User: A tryptophan sits on a helix in the binding site of this target, a zinc ribbon domain-containing protein. How does the starting minibinder meet it?

Target: MAEGRCYVCNQIFTAKDRDAVIDKIVEHMMAPAPEGHHGWLWGDAMQTKNTFEKCPVCGAALGHLYAKCPNCGADLIEQYARKTASAYIH

Starting binder: SMSIPEIREAIRRGKKSKNPDIKQIGANFEYLLKLVEEGEPKEIILGGVRLLIKHIEEIMKDANEEDRRLLEELRRRLEEVYRYVKYFYTQ

This is the structural model for those sequences.
Amino acid sequence: MAEGRCYVCNQIFTAKDRDAVIDKIVEHMMAPAPEGHHGWLWGDAMQTKNTFEKCPVCGAALGHLYAKCPNCGADLIEQYARKTASAYIH
Amino acid sequence: SMSIPEIREAIRRGKKSKNPDIKQIGANFEYLLKLVEEGEPKEIILGGVRLLIKHIEEIMKDANEEDRRLLEELRRRLEEVYRYVKYFYTQ
């Protein structure tokens, strides 16, 4: 079993492995407020400005900061949540 | 109240622009509308509107006439969203 914590609200998630914990945290963070943090994530991502040089889903170069990949439509706020959740799991 | 069809049309025009900066404004504005529809906190939405308007004003400094007209329309629609959220949005 693996365990991780949402760094925004400190809720604890458990699952079979690390990837499954990350999936649960991302799903939680992408939910609408107050249960999740979708607006908070968007605001945080937009302020960081340089989230991705290439789309992590399709590999297309991202010359500008986008909330969605202009090539494949991937939700880049979700990808930001996944990146940040991964950084805070032990 | 918000003029949703007119706002979505401005967004569509932005997303179809050949100017990458305007495409970014269009896509980010569309995402912001999603957050409004979800009922995300007022201060987050207002902050997002101010950020996009600031970015529009930076782009406008060097924009050609066609792009300037579209950017002005996008700013007007963002200001409409701002007024709605500030005075009519319930938490």

Model: That tryptophan, W42, touches Y31, L32 and L35 on the binder's second helix. The same helix reaches the target loop from H64 to K68, while the binder's third helix lies against target G39, W40 and M46. All structures and shifts in binding here are computed, with no measurement to confirm them. Each variant is built on and compared with the incumbent, the best design so far.

User: What does E6A do to the binder?

Model: It ranks about level with the start, which remains the incumbent. Neither glutamate nor alanine at this first-helix position keeps any contact with the target.

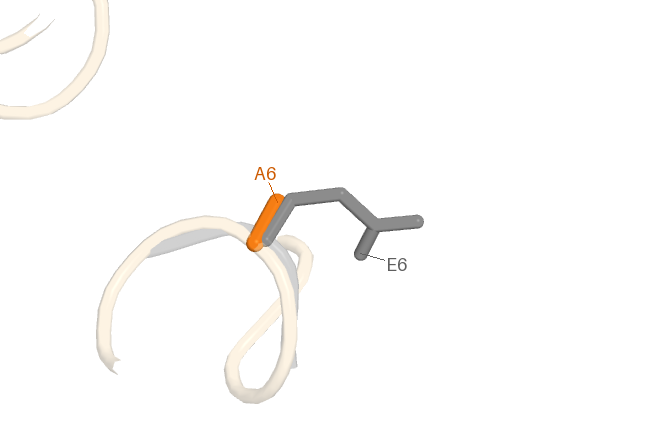
E6A, with the old side chain gray and the new one orange; target residues, blue in other close-ups, are too distant to appear. In every panel, a dashed line is a polar contact in that particular model; the text follows the consensus of the predictions, so the two can differ.

User: And I4E, Q24A and E38Q together?

Model: This variant ranks higher and becomes the incumbent. On the second helix, A24 still touches target Y66 but gives up the glutamine's packing and backbone hydrogen bond with target L65. Q38 keeps the glutamate's contacts with target P32 and H38, and position 4 stays outside the interface. These contacts don't explain the gain, and no single edit can take the credit.

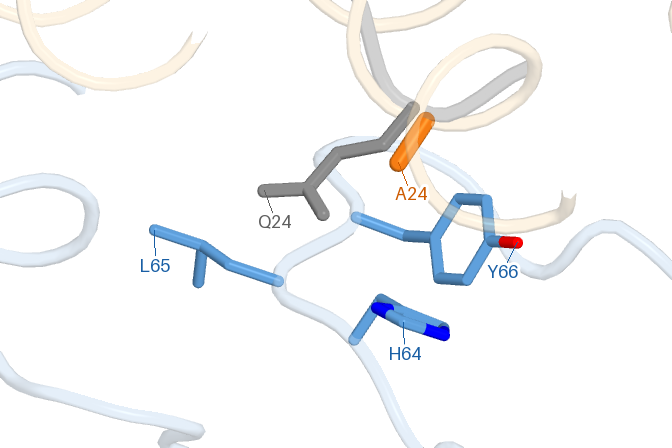
Q24A beside target H64, L65 and Y66.

User: How about D21L, K34N and G48S?

Model: Predicted binding is far weaker. L21 rests on target H64 without the aspartate's hydrogen bond, N34 removes a positive charge near target K68, and S48 on the third helix presses on target W42, which glycine only grazes. Crowding of the tryptophan is one possible cause.

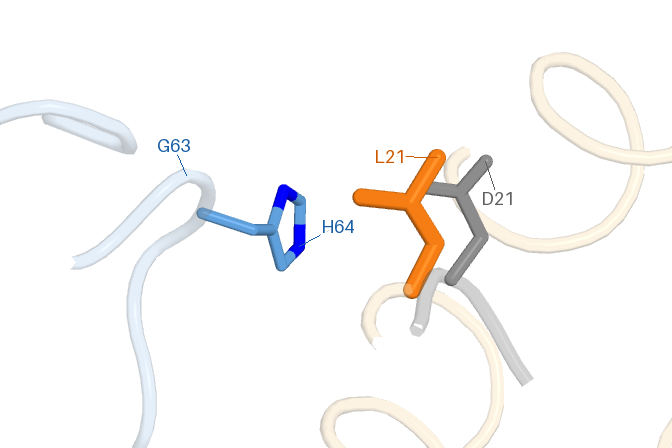
D21L with target G63 and H64.

User: What about P20I alone?

Model: The ranking hardly moves, so proline stays. It lies against target H64, whereas isoleucine only brushes target A61 and L62, suggesting that the proline's contact is dispensable.

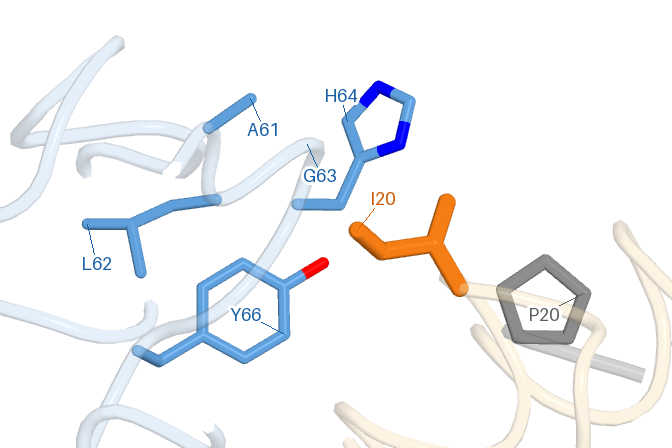
P20I near target A61, L62, G63, H64 and Y66.

User: What comes of D21F, Q38E and K61E?

Model: Predicted binding is about the same, and the incumbent holds. F21 touches target H64 without a hydrogen bond, E38 keeps target P32 and H38, and position 61 makes no lasting contact either way. The aspartate's bond therefore seems not to be essential.

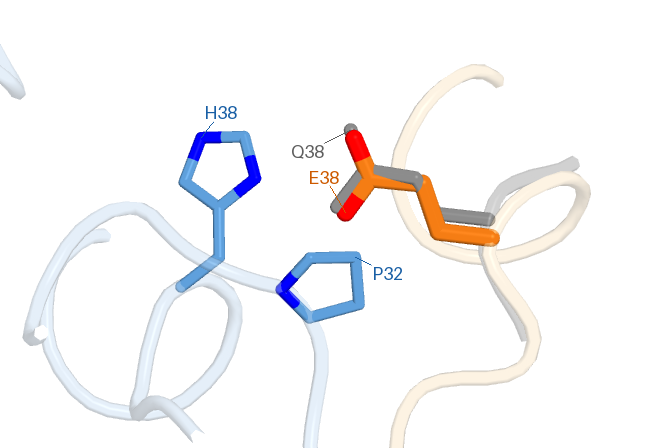
Q38E beside target P32 and H38.

User: And D21T, A24M and E40D?

Model: This is a much poorer predicted binder. No reliable pose emerges, so the new contacts are unknown. In the incumbent, D21 and A24 meet target H64 and Y66, and E40, in the loop between the second and third helices, hydrogen-bonds to the backbone of target A33 and G39. A shorter aspartate might not reach, though the other edits could also be responsible.

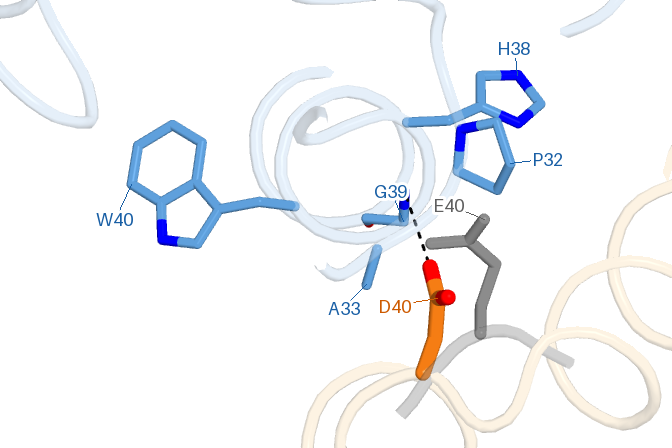
E40D with target P32, A33, H38, G39 and W40.

User: What happens with A27Y?

Model: Predicted binding is stronger, and Y27 joins the incumbent. Alanine on the second helix scarcely reaches target Y66, while tyrosine lies against both Y66 and P70. Binder K23 also settles onto that target tyrosine. Aromatic rings pack well against proline and other rings, so better coverage of this loop probably explains the gain.

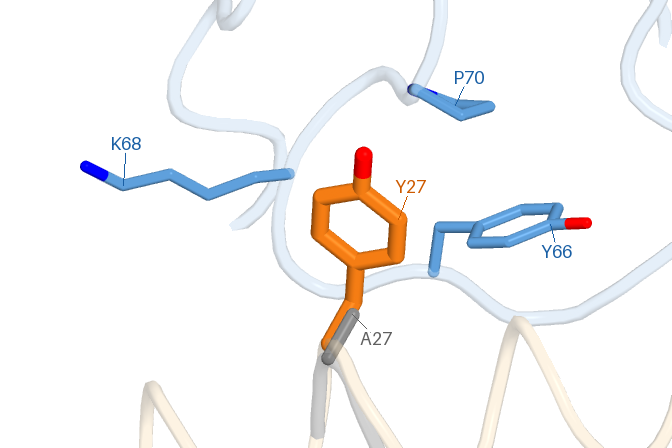
A27Y with target Y66, K68 and P70.

User: How do Y27F, L35F and E40T fare?

Model: The variant ranks far lower. F27 touches target K68 instead of Y66 and P70, F35 keeps the leucine's partners, and T40 loses the hydrogen bonds to the target backbone at A33 and G39. Binder contacts with target H64 also fall away. Both ends of the interface suffer, so the blame cannot be assigned to one edit.

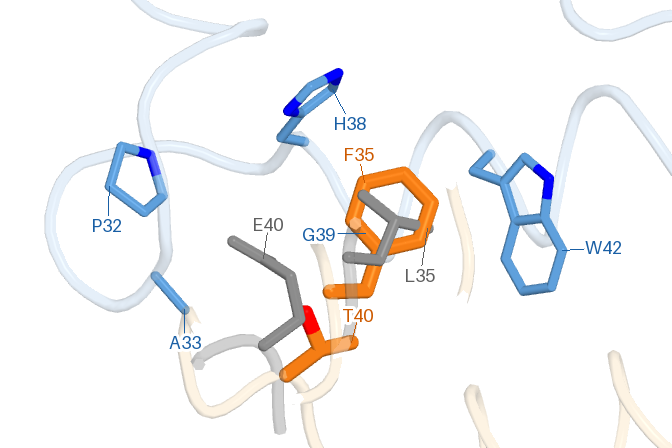
L35F and E40T among target P32, A33, H38, G39 and W42.

User: What about K23I, N28L and I44F?

Model: They make a far poorer predicted binder. I23 still touches target Y66, and F44 still covers target G39 and W40. L28 keeps target M46, but its side chain cannot replace the asparagine's hydrogen bonds to the backbone of target L65 and A67. That loss may matter, as may the extra bulk at binder position 44.

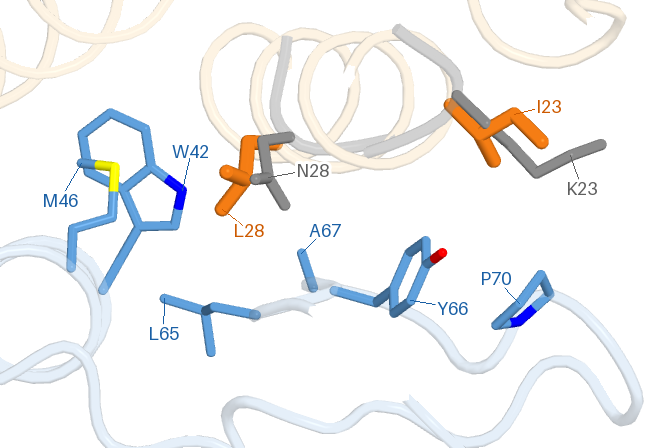
N28L and K23I with target W42, M46, L65, Y66, A67 and P70.

User: And Y31R alone?

Model: It ranks about the same, so tyrosine stays. Y31 hydrogen-bonds to target H38 and D75 while packing against residues including W42, A67 and I77. Arginine keeps that packing and the H38 bond, and forms a salt bridge with D75, as binder K34 loses its own. A long side chain with a polar tip apparently does much the same job.

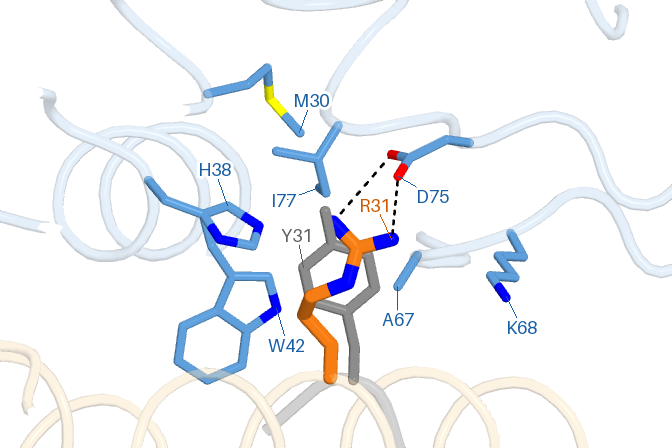
Y31R amid target H38, W42, A67, D75 and I77.

User: What do Y31Q, Q38S and P41M give?

Model: Much weaker predicted binding, with no trustworthy pose to inspect. The replaced residues cover target W42, H38, P32 and A33, among others. Shorter side chains at binder positions 31 and 38 may leave that surface bare, and losing the proline may loosen the binder's loop.

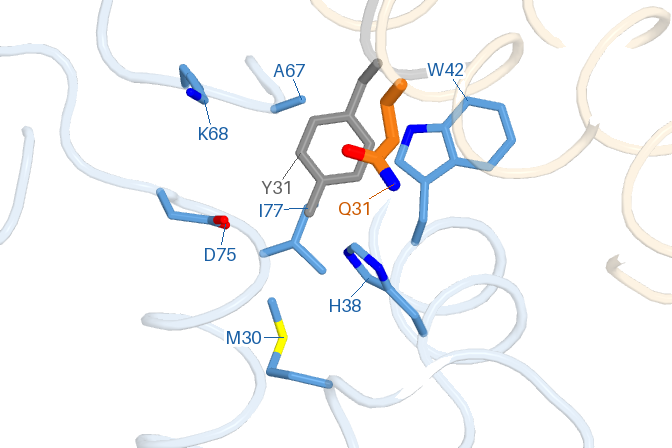
Y31Q with target H38, W42, A67, D75 and I77.

User: And P20Y, G48W and L52Y?

Model: This variant ranks far below the incumbent, and its placement on the target is uncertain. Before the edits, P20 touches target H64, while G48 and L52 both skim target W42. Large rings may not fit so close to that tryptophan, but neither is tested alone.

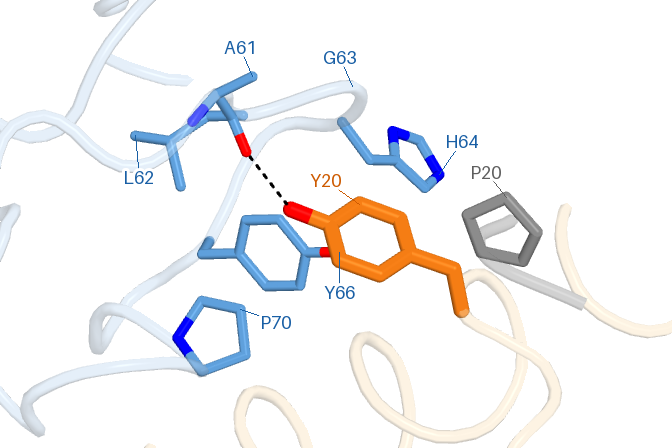
P20Y near target A61 to H64, Y66 and P70.

User: How about D21Q, K23F and L51K?

Model: It ranks lower. Q21 hardly reaches target H64, and K51 keeps the leucine's contacts with target M46 and Q47. F23 sits on target P70 rather than Y66, while binder Y27 loses both. The phenylalanine may be displacing a useful tyrosine, although a new charge beside the target's methionine could also cost something.

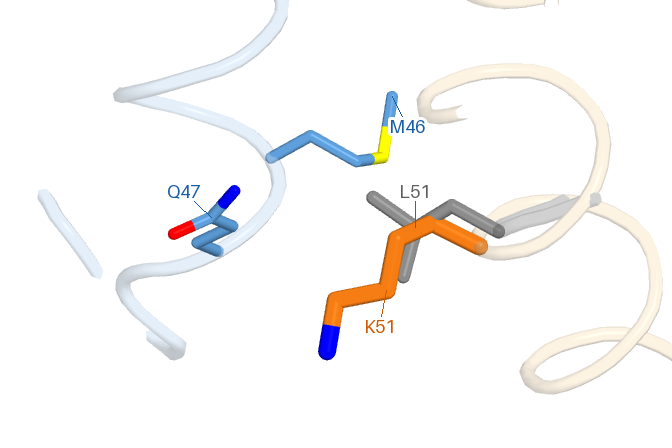
L51K beside target M46 and Q47.

User: What follows from D21A, A24K and L51F?

Model: Predicted binding is essentially unchanged, and none is kept. A21 lets go of target H64, but K24 hydrogen-bonds to that residue's backbone and touches target G63 as well as Y66. F51 retains target M46 and Q47. Gains and losses may cancel.

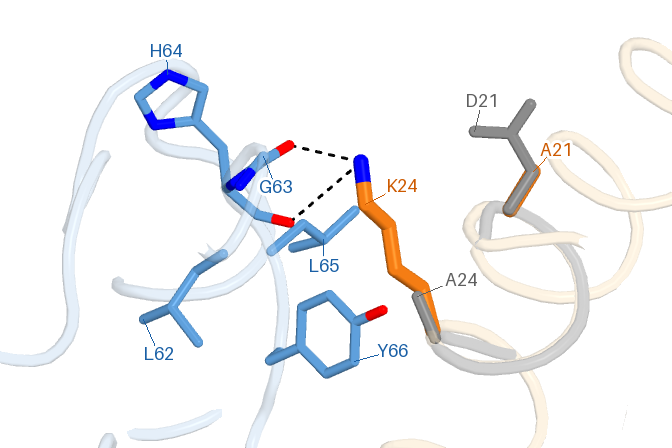
A24K and D21A along target L62 to Y66.

User: And P20L, N28W and L52V?

Model: The variant ranks alongside the incumbent, which stays. W28 spreads across target W42, A45, M46, L65 to A67 and I77, keeping a hydrogen bond to the L65 backbone, which the earlier leucine lacks. V52 sits closer against target W42 and M46, while L20 only grazes target H64 and Y66. More contact does not automatically improve a prediction.

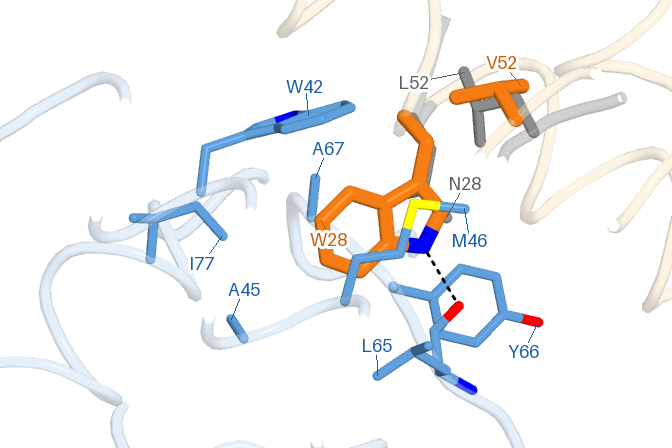
N28W and L52V with target W42, A45, M46, L65, Y66, A67 and I77.

User: What does H55E do?

Model: It leaves the ranking much as it is, so histidine stays. This third-helix position goes from brushing target M46 to brushing target K49, without forming a salt bridge.

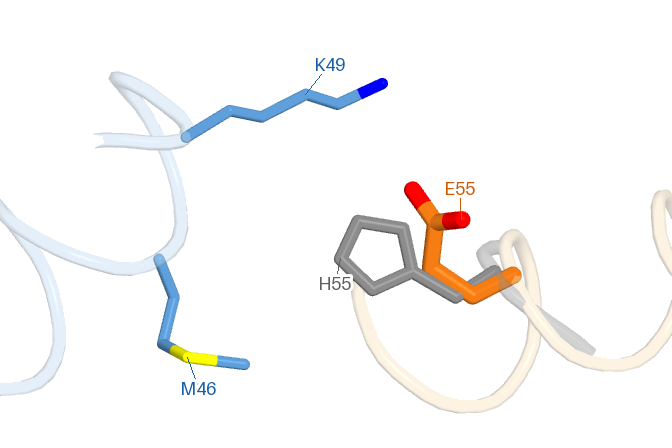
H55E near target M46 and K49.

User: And L35N?

Model: Predicted binding becomes far weaker. Leucine fits against target H38, G39 and W42, and asparagine trades that packing for a hydrogen bond to H38. Since this is the only edit, the loss traces to this position: the patch formed by two rings and a glycine appears to need nonpolar cover.

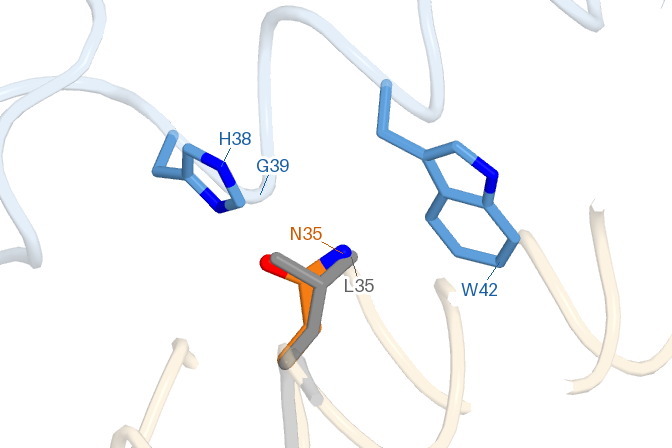
L35N with target H38, G39 and W42.

User: What about P20I, G47M and H55E?

Model: This is a better predicted binder and becomes the incumbent. Where glycine makes no contact, M47 reaches from the third helix to target G43 and Q47. E55 now touches target L65, binder L52 closes on target M46, and I20 leaves target H64 to skim G63 and Y66. P20I and H55E each change little alone, which points toward the methionine, but a joint effect remains possible.

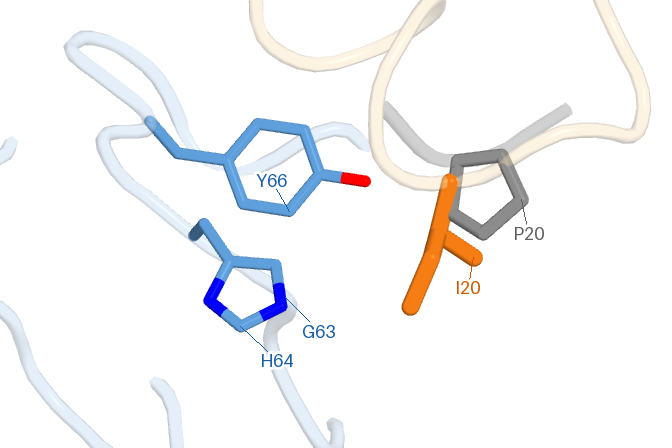
P20I near target G63, H64 and Y66.

User: Which design comes out on top?

Model: This incumbent, which ranks far higher than the start and carries I4E, P20I, Q24A, A27Y, E38Q, G47M and H55E.

Its sequence is: SMSEPEIREAIRRGKKSKNIDIKAIGYNFEYLLKLVEQGEPKEIILMGVRLLIKEIEEIMKDANEEDRRLLEELRRRLEEVYRYVKYFYTQ

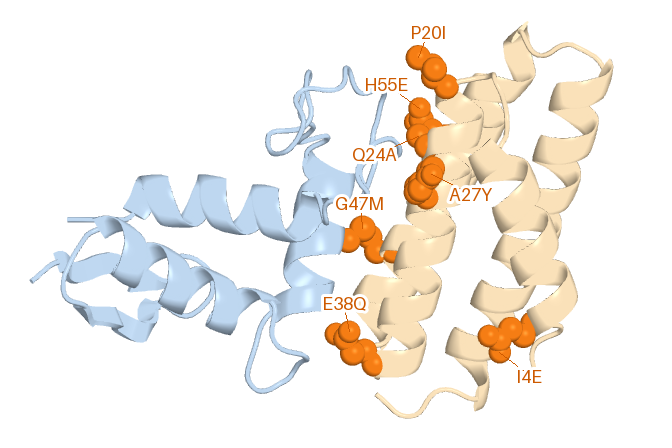
The final complex, with the target pale blue, the binder pale orange and the side chains that differ from the start as orange spheres.

User: So what does this target want from a binder?

Model: The predictions favor nonpolar cover around target W42, from binder L32 and especially L35. Beside them, position 31 suits a side chain that both packs and bonds to target H38 and D75, either tyrosine or arginine. Tyrosine at binder position 27 extends the interface over target Y66 and P70.

With less certainty, since the evidence comes from combined edits, they favor hydrogen bonds to the target backbone from glutamate at 40 and a donor such as asparagine at 28. They also favor a nonpolar face on the third helix, where I44, M47, L51 and L52 follow the target helix from G39 to Q47. Binder positions 20 and 21 accept several substitutions.

The predictions argue against a small polar residue at binder position 35 and, more tentatively, against shortening E40, enlarging G48 beside the target's tryptophan, or adding neighbors that pull Y27 off the target loop.